# Fitting a minibinder to a periplasmic heavy metal sensor

The target was a periplasmic heavy metal sensor from Verrucomicrobiota, or possibly one domain of it. Its binding site lay on helices, where leucines, a phenylalanine, an alanine and a valine offered nonpolar surface among charged side chains. Structures and effects on binding all came from computational prediction, and none was measured.

Target sequence: MGRRELVLAGCLALGILLGNGGLRAGDHPAANEQGPEGGSWEMRQKIVPLLELPDDRLLEELQKWPRFQKMNLEQKGRLLERIARMRVERVRAAEREAKRLGLTLSEDQRAAFQRQYWQRREEMIRQLWKETEGRRKALREQLDKELKTEFATKREQGSTEANAGAGALRP

Starting binder, 67 residues: MTPEEREILRRYFAALRLLLRLMALNGDDSASRERVESYMRKRFEALRRQFPGVDPDEFDEFRRRIR

A model of the two together, with the target as the first chain:
């Protein structure tokens, strides 16, 4: 338990909290143009194709992105920390997958496996996202309706804390 | 330094290298570079509070290597 909280707090340098902080702190101008569902997914779809580029090409593509252009230096630093973490975590995830499959890979095979694994996994993730679009829309609309009903007509009590478990229904 | 601490440090410096490369690509001046390095040093000290096995000299050693 403490190690997980330490990881969250320690990841200030690794960008995990900075990525979350950018979305939550409200100090991030790009967060103001968010669609609730699209903000995190849209940023991910912009970032993921860049992760395999050499550093200079990655930075060149980021600088073409208007949202990145509007970031101040601290915000750019936090995004780059998130990118560096994503690169490392993708290597580690591929290594765990090769181990789970019982594969013993040479050093050259490791690089090829990582590229192939993530190429296929990202395609699967995009397909799943597309196939769930209708359900995700319906759930978001239901959430919007429930929040408007609860907070437009009844504001006196915090029966909202009793709803802490509602997040567990996320698909 | 444990293998876990070494890995976390590797991630941290990978991010710092990207940020400093961005500054170089933009032709940023030494004052802008100093602000970035000051910010990153503060984050390094936060990292060391969580992982006390990380050598306090690692940040300055990294800076010297990339000069």

The binder's first helix supplied most of the starting interface. Its Leu18, Leu19 and Leu22 gathered around target Leu80, while Arg21, Leu22 and Leu25 met target Leu59. Binder Arg21 also formed a salt bridge with target Asp56, and binder Asn26 made a hydrogen bond to target Gln63. From the second helix, Val36, Tyr39 and Arg43 reached target Leu73, Glu74 and Glu81, respectively.

A script chose the edits, all of them in the binder. Each design was built from the current lead, meaning the best design so far, and its edits were carried forward only if it improved on that lead.

## The charged flank and the Leu59 edge

The first design changed Ala15 to Ile and Arg43 to Asn. Both original residues rested against target Glu81, from the first and second helices respectively, and the arginine formed a salt bridge with it. In the prediction, these edits rendered the binder far less sticky toward the target. No reliable binding arrangement emerged, so new contacts could not be assigned. Losing the charge pair or crowding position 15 could each have been responsible.

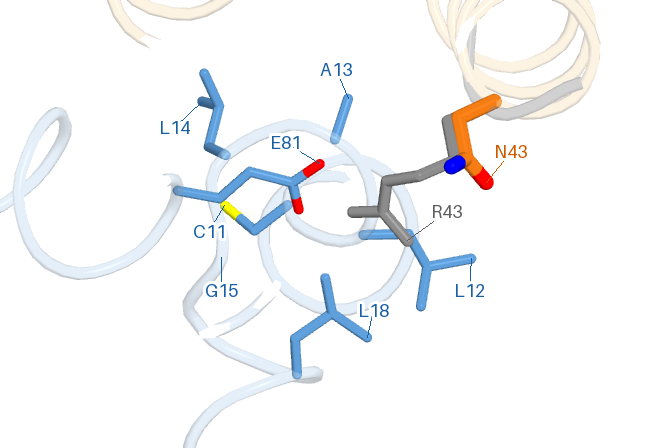
Arg43 to Asn is overlaid on the earlier pose, with the old side chain gray, the new one orange, and target residues including Leu14, Leu18 and Glu81 blue. These views use one predicted model apiece and draw its polar contacts as dashes; only those that persist from model to model count as bonds in the text.

Glu7 to Asp was combined with Leu25 to Phe, toward opposite ends of the first helix. Glu7 had grazed target Val88 and Arg92, while Leu25 lay against target Leu59. This pair greatly weakened predicted binding, and the binder could not be placed with confidence. A rigid aromatic ring may have fitted poorly beside Leu59, although the shorter acid at position 7 could also have mattered.

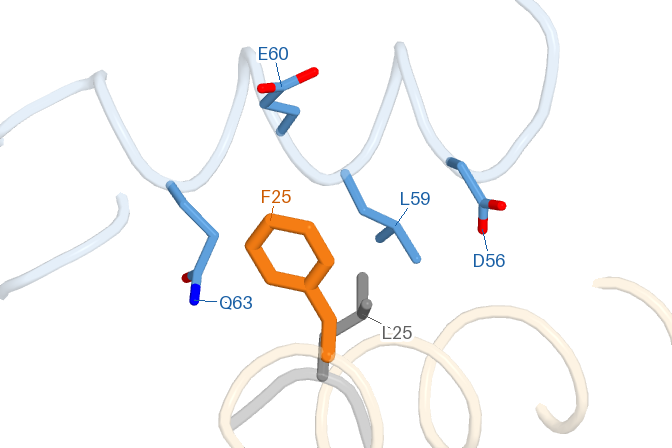
Leu25 to Phe is shown with target Asp56, Leu59, Glu60 and Gln63.

Another design changed Arg11 to Glu and Phe44 to Leu. Arg11 had leaned on target Val88 and formed a salt bridge with Glu89, but it also sat near the target's positively charged Arg92. Phe44, in the second helix, had no consistent target contact. Carrying these edits, the modelled complex appeared about as stable as the current lead, and they were not kept. Glu11 retained the Val88 contact without the salt bridge, Leu44 stayed off the interface, and binder Tyr12 settled against target Glu81. The bridge therefore seemed dispensable, perhaps because repulsion from Arg92 had offset its benefit.

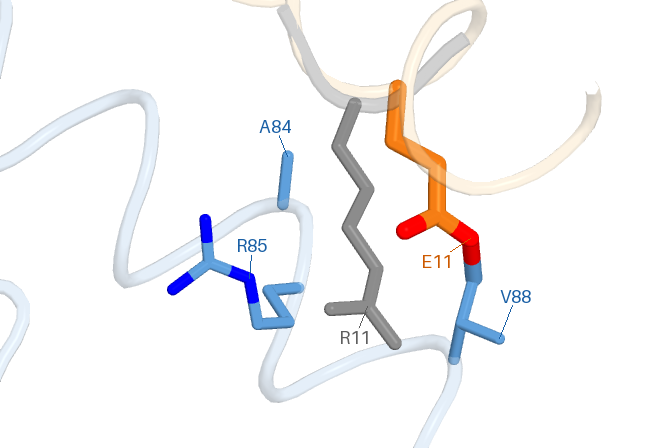
Arg11 to Glu is shown near target Ala84, Arg85 and Val88, with the old binder overlaid on the new pose.

In the second helix, Met40 to His accompanied Arg43 to Ile. Both old residues faced target Glu81, the methionine lightly and the arginine through its salt bridge. With these edits, the computed interaction was severely undermined. There was no dependable pose to inspect, but isoleucine cannot pair with an acid and histidine is mostly uncharged at neutral pH, so Glu81 may have been left without a partner.

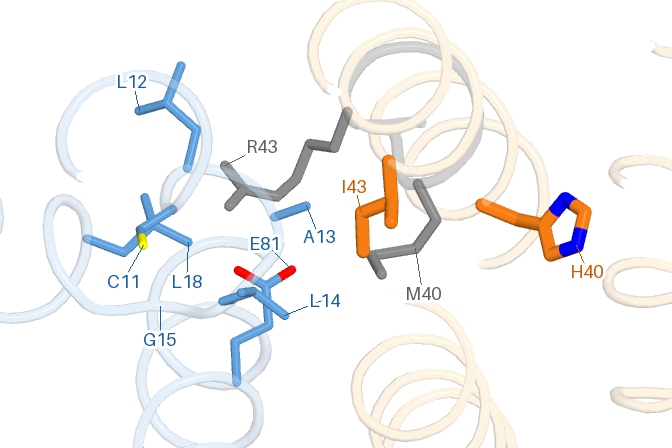
Arg43 to Ile and Met40 to His are overlaid on the earlier pose near target Leu14, Leu18 and Glu81.

Leu25 to Trp and Arg43 to Val then altered the contact with target Leu59 and the salt bridge with target Glu81. The complex was predicted to form much less readily, and its geometry was uncertain. The design repeated two earlier features, an aromatic ring at position 25 and an uncharged residue at position 43, and either could have accounted for the loss.

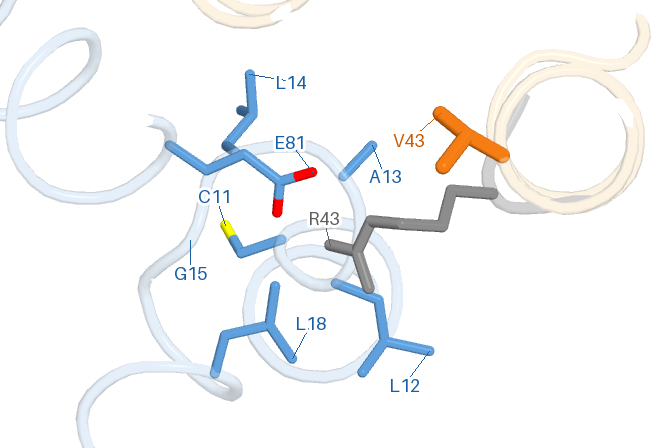
Arg43 to Val is superimposed on the earlier pose beside target Leu14, Leu18 and Glu81.

The next design changed Ile8 to Glu and Leu25 to Ile. Ile8 had no regular partner on the target, whereas Leu25 touched target Leu59. Against the target, this form performed on a par with the current lead in the prediction, so the starting binder stayed in place. Glu8 brushed target Arg85, and Ile25 preserved the Leu59 contact. Position 25 apparently accepted a different branching pattern when size and nonpolar character were maintained.

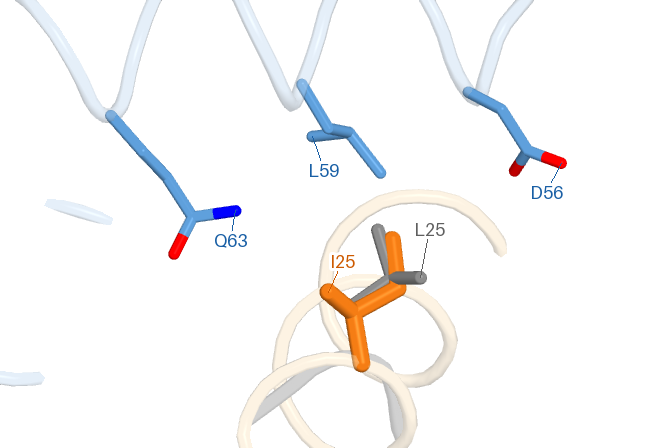
Leu25 to Ile is shown with target Asp56, Leu59 and Gln63.

## The target helix from Leu80 to Val88

Leu18 to Met was paired with Arg43 to Pro. Leu18 had nestled among target Asp55, Leu58 and Leu80, and Arg43 had bridged to target Glu81. The edits made the modelled binder far less sticky, with no trustworthy placement on the target. Proline removes the charge and a backbone hydrogen bond donor, so it may have disturbed the second helix. The effect of the more flexible methionine could not be separated from this.

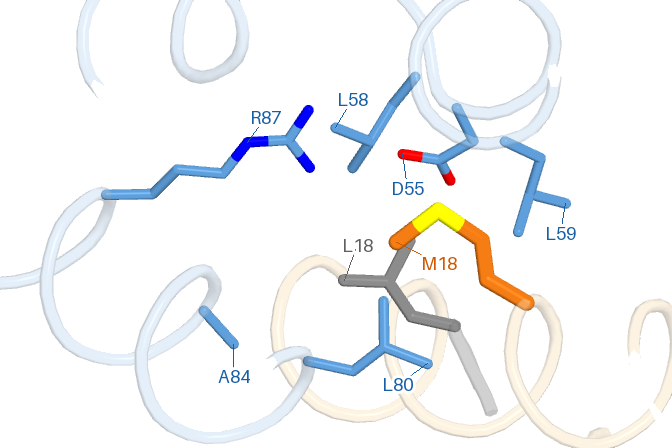
Leu18 to Met is shown among target Asp55, Leu58, Leu59 and Leu80.

Ala15 to Gly and Ser32 to Gly each removed a small side chain. Ala15 had rested on target Glu81, and Ser32, in the second helix, had skimmed target Leu73. Together the edits strengthened predicted binding, and this design became the current lead. Gly15 made only light contact with target Leu80, Glu81 and Ala84, Gly32 had no lasting contact, and binder Arg11 gained packing against target Arg85. Glycine usually costs helix stability, but here the missing methyl group at position 15 may have let the helices settle together more comfortably. Neither glycine was tested alone.

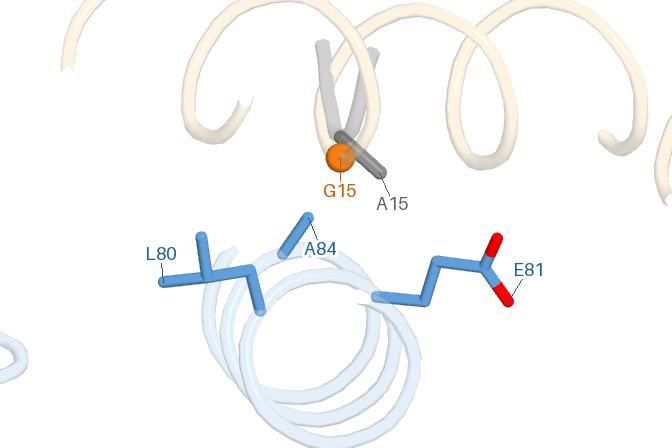
Ala15 to Gly is shown opposite target Leu80, Glu81 and Ala84.

From that lead came Gly15 to Ile with Gln50 to Glu. Gly15 had only those light contacts, and Gln50 had no steady ones. With this pair, the computed complex appeared far less stable than the current lead. Ile15 pressed against target Leu80, Glu81 and Ala84, and the binder shifted. Binder Arg11 lost its bridge to target Glu89, binder Leu19 left target Leu73, and binder Leu18 exchanged target Leu58 for Leu59. The isoleucine probably acted as a wedge, gaining local contact at the expense of the wider fit, which would also agree with the first design.

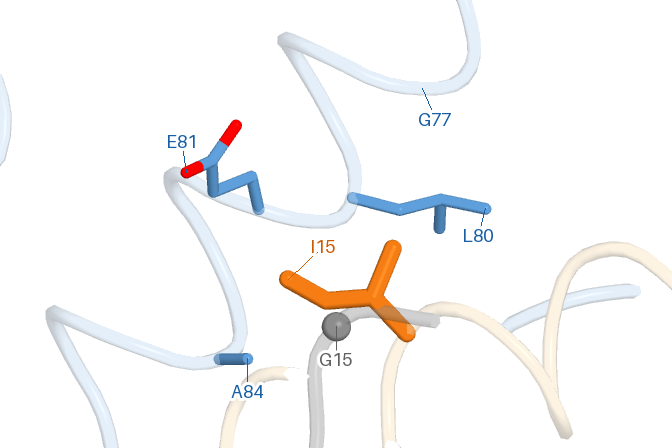
Gly15 to Ile is shown with target Gly77, Leu80, Glu81 and Ala84.

Two neighbours were edited next, Arg11 to Ile and Tyr12 to Asn. Arg11 had lain across target Arg85 and Val88, paired with Glu89 and close to Arg92, while Tyr12 just reached target Glu81. Owing to these edits, the predicted interaction was greatly reinforced, and the design became the current lead, with both glycines retained. Ile11 packed against target Ala84, Arg85 and Val88, and Asn12 still only grazed Glu81. Binder Tyr39 gained target Leu73, although binder Leu18 and Leu19 lost target Leu58 and Gly77, respectively.

Isoleucine plausibly suited the nonpolar patch formed by alanine, valine and the hydrocarbon stem of Arg85. Relief of charge repulsion seemed an incomplete explanation, since the Glu11 design had brought no gain. Asn12 may also have contributed.

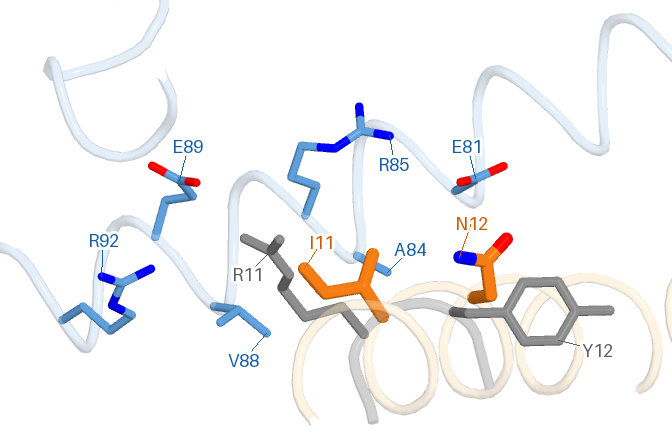
Arg11 to Ile and Tyr12 to Asn are shown with target Glu81, Ala84, Arg85, Val88, Glu89 and Arg92.

## The central leucines and their neighbours

Leu18 to Phe came with Tyr39 to Asn. In the current lead, Leu18 contacted target Asp55 and Leu80, and Tyr39 covered target Leu73, Glu74 and Gly77. After these edits, the complex was expected to form far less readily. The binder moved, leaving Phe18 in faint contact with target Leu59 and Asn39 with Glu74. Binder Arg43 gained packing on target Glu81, but binder Leu19 lost target Leu73, and binder Leu22 lost target Leu59 and Phe68. An awkward ring at position 18, the loss of a broad one at position 39, or both may have unseated the central leucines.

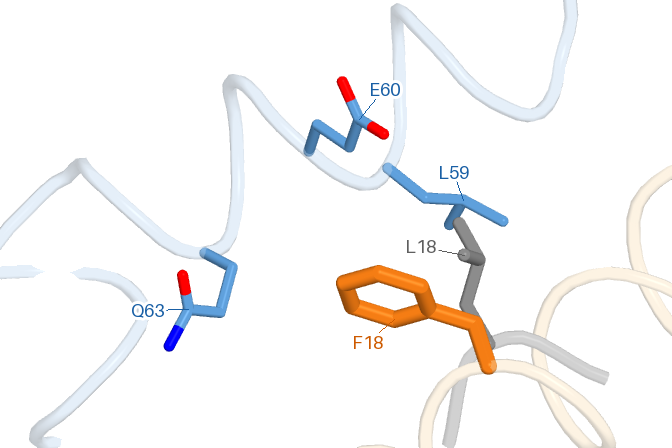
Leu18 to Phe is shown near target Leu59, Glu60 and Gln63, with the old binder superimposed on the new pose.

Ile11 to Val and Leu22 to Gly trimmed two side chains of the first helix. Ile11 had met target Ala84, Arg85 and Val88, and Leu22 had met target Leu59, Gln63 and Phe68. This form was predicted to perform far worse than the current lead. In a shifted pose, Val11 kept only Val88 and Gly22 scarcely reached Leu59. That target leucine gained contact with binder Leu18 but lost binder Arg21. Removing the whole Leu22 side chain seemed the likelier cause, though both edits gave up nonpolar surface.

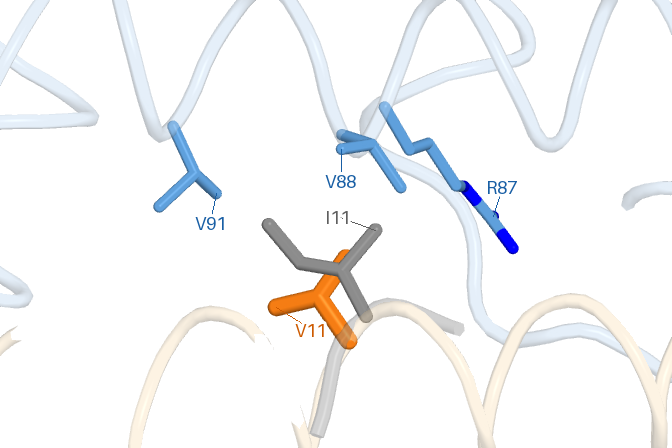
Ile11 to Val is shown near target Arg87, Val88 and Val91, with the old binder overlaid on the new pose.

Leu18 to Val was joined by Arg21 to Ser. Leu18 had touched target Asp55 and Leu80, while Arg21 paired with target Asp56 and lay along Leu59. The edits left the binder much less sticky in the prediction. Val18 kept both partners, but Ser21 made no salt bridge and hardly touched Leu59. As the pose changed, binder Glu7 met target Val91 and binder Ile8 met target Val88 and Arg92, while binder Ile11, Leu19 and Leu22 lost target Arg85, Leu73 and Gln63, respectively. Arginine's combination of length and charge may have helped hold the helix in position.

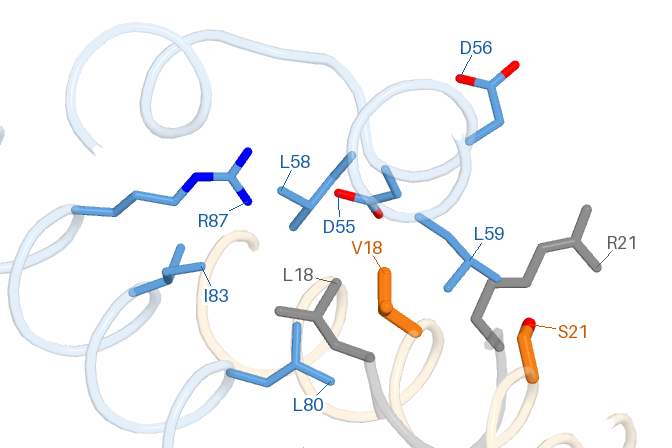
Leu18 to Val and Arg21 to Ser are shown with target Asp55, Asp56, Leu59 and Leu80.

Another design changed Leu19 to Gln and Phe62 to Ile. Leu19 had packed against target Leu73 and Leu80, whereas Phe62, in the third helix, had no persistent target contact. The pair sharply weakened computed binding. Gln19 still touched Leu80 and made a hydrogen bond to the backbone of Leu73, while binder Tyr39 lost target Gly77. The new bond may not have repaid the cost of taking an amide out of water. An effect of Ile62 on the binder's own fold was also possible.

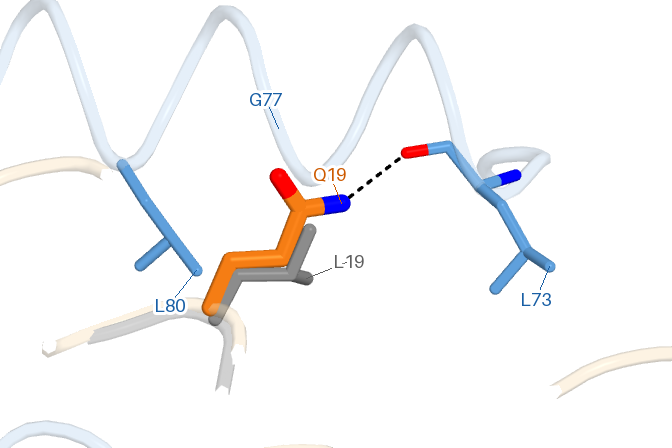
Leu19 to Gln is shown beside target Leu73, Gly77 and Leu80.

Leu18 to Trp was tried with Arg43 to His. Leu18 sat against target Asp55 and Leu80, and in this lead Arg43 only brushed target Glu81. Carrying both edits, the modelled complex appeared much less stable than the current lead. Trp18 made a hydrogen bond to Asp55 and packed against it and target Leu58, Leu59, Leu80, Ile83, Ala84 and Arg87. His43 still brushed Glu81, and binder Leu25 lost target Leu59. These contacts did not readily explain so large a decline.

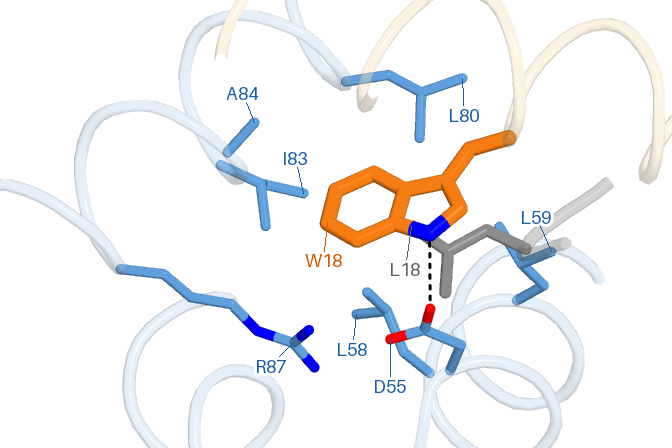
Leu18 to Trp is shown among target Asp55, Leu58, Leu59, Leu80, Ile83, Ala84 and Arg87.

Leu18 to Tyr and Arg21 to Tyr replaced the leucine facing target Asp55 and Leu80 and the arginine facing target Asp56 and Leu59. With the two tyrosines, the predicted interaction was badly undermined, and no convincing pose remained. Crowding by the rings and loss of the Asp56 charge pair were both plausible causes.

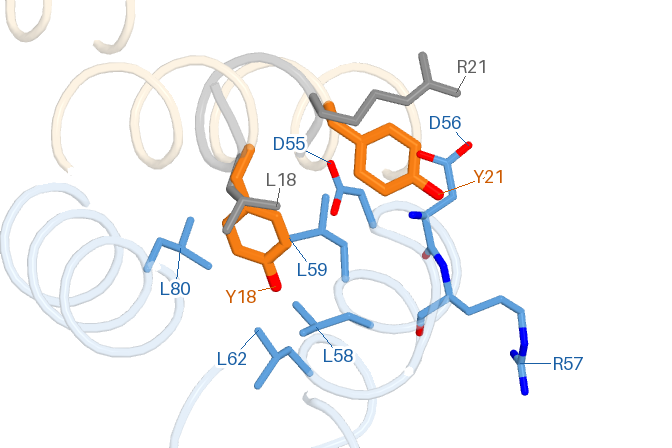
Leu18 to Tyr and Arg21 to Tyr are overlaid on the earlier pose near target Asp55, Asp56, Leu59 and Leu80.

## The interface as a whole

The best design combined Arg11 to Ile, Tyr12 to Asn, Ala15 to Gly and Ser32 to Gly. It was predicted to bind far better than the starting binder, and its interface was modelled with confidence.

Final binder: MTPEEREILRINFAGLRLLLRLMALNGDDSAGRERVESYMRKRFEALRRQFPGVDPDEFDEFRRRIR

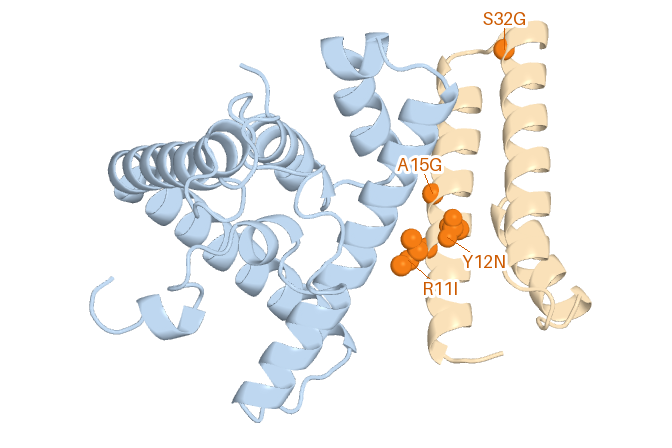
The final complex is shown with the target pale blue, the binder pale orange, and side chains that differ from the start as orange spheres.

The predictions favored a first helix with a stripe of medium-sized aliphatic side chains: Ile11 on target Ala84, Arg85 and Val88, Leu18 and Leu19 around target Leu80, Leu22 on target Leu59 and Phe68, and leucine or isoleucine at position 25. Within that stripe, they favored a very small residue at position 15. Binder Val36 and the ring of Tyr39 covered the region around target Leu73. Polar contacts bordered this surface, with binder Glu7 and Arg21 forming salt bridges to target Arg92 and Asp56, and binder Asn26 making a hydrogen bond to target Gln63.

The predictions disfavored designs with isoleucine at position 15, aromatic rings at 18 or 25, glutamine at 19, glycine at 22 or asparagine at 39. Every design that replaced Leu18, Arg21 or Arg43 also fared far worse, although Arg43 made little contact in the final complex. Because edits came in pairs, these preferences remained inferences about single positions. Overall, the modelled target favored nonpolar side chains sized to the available space, with opposite charges paired at the edges.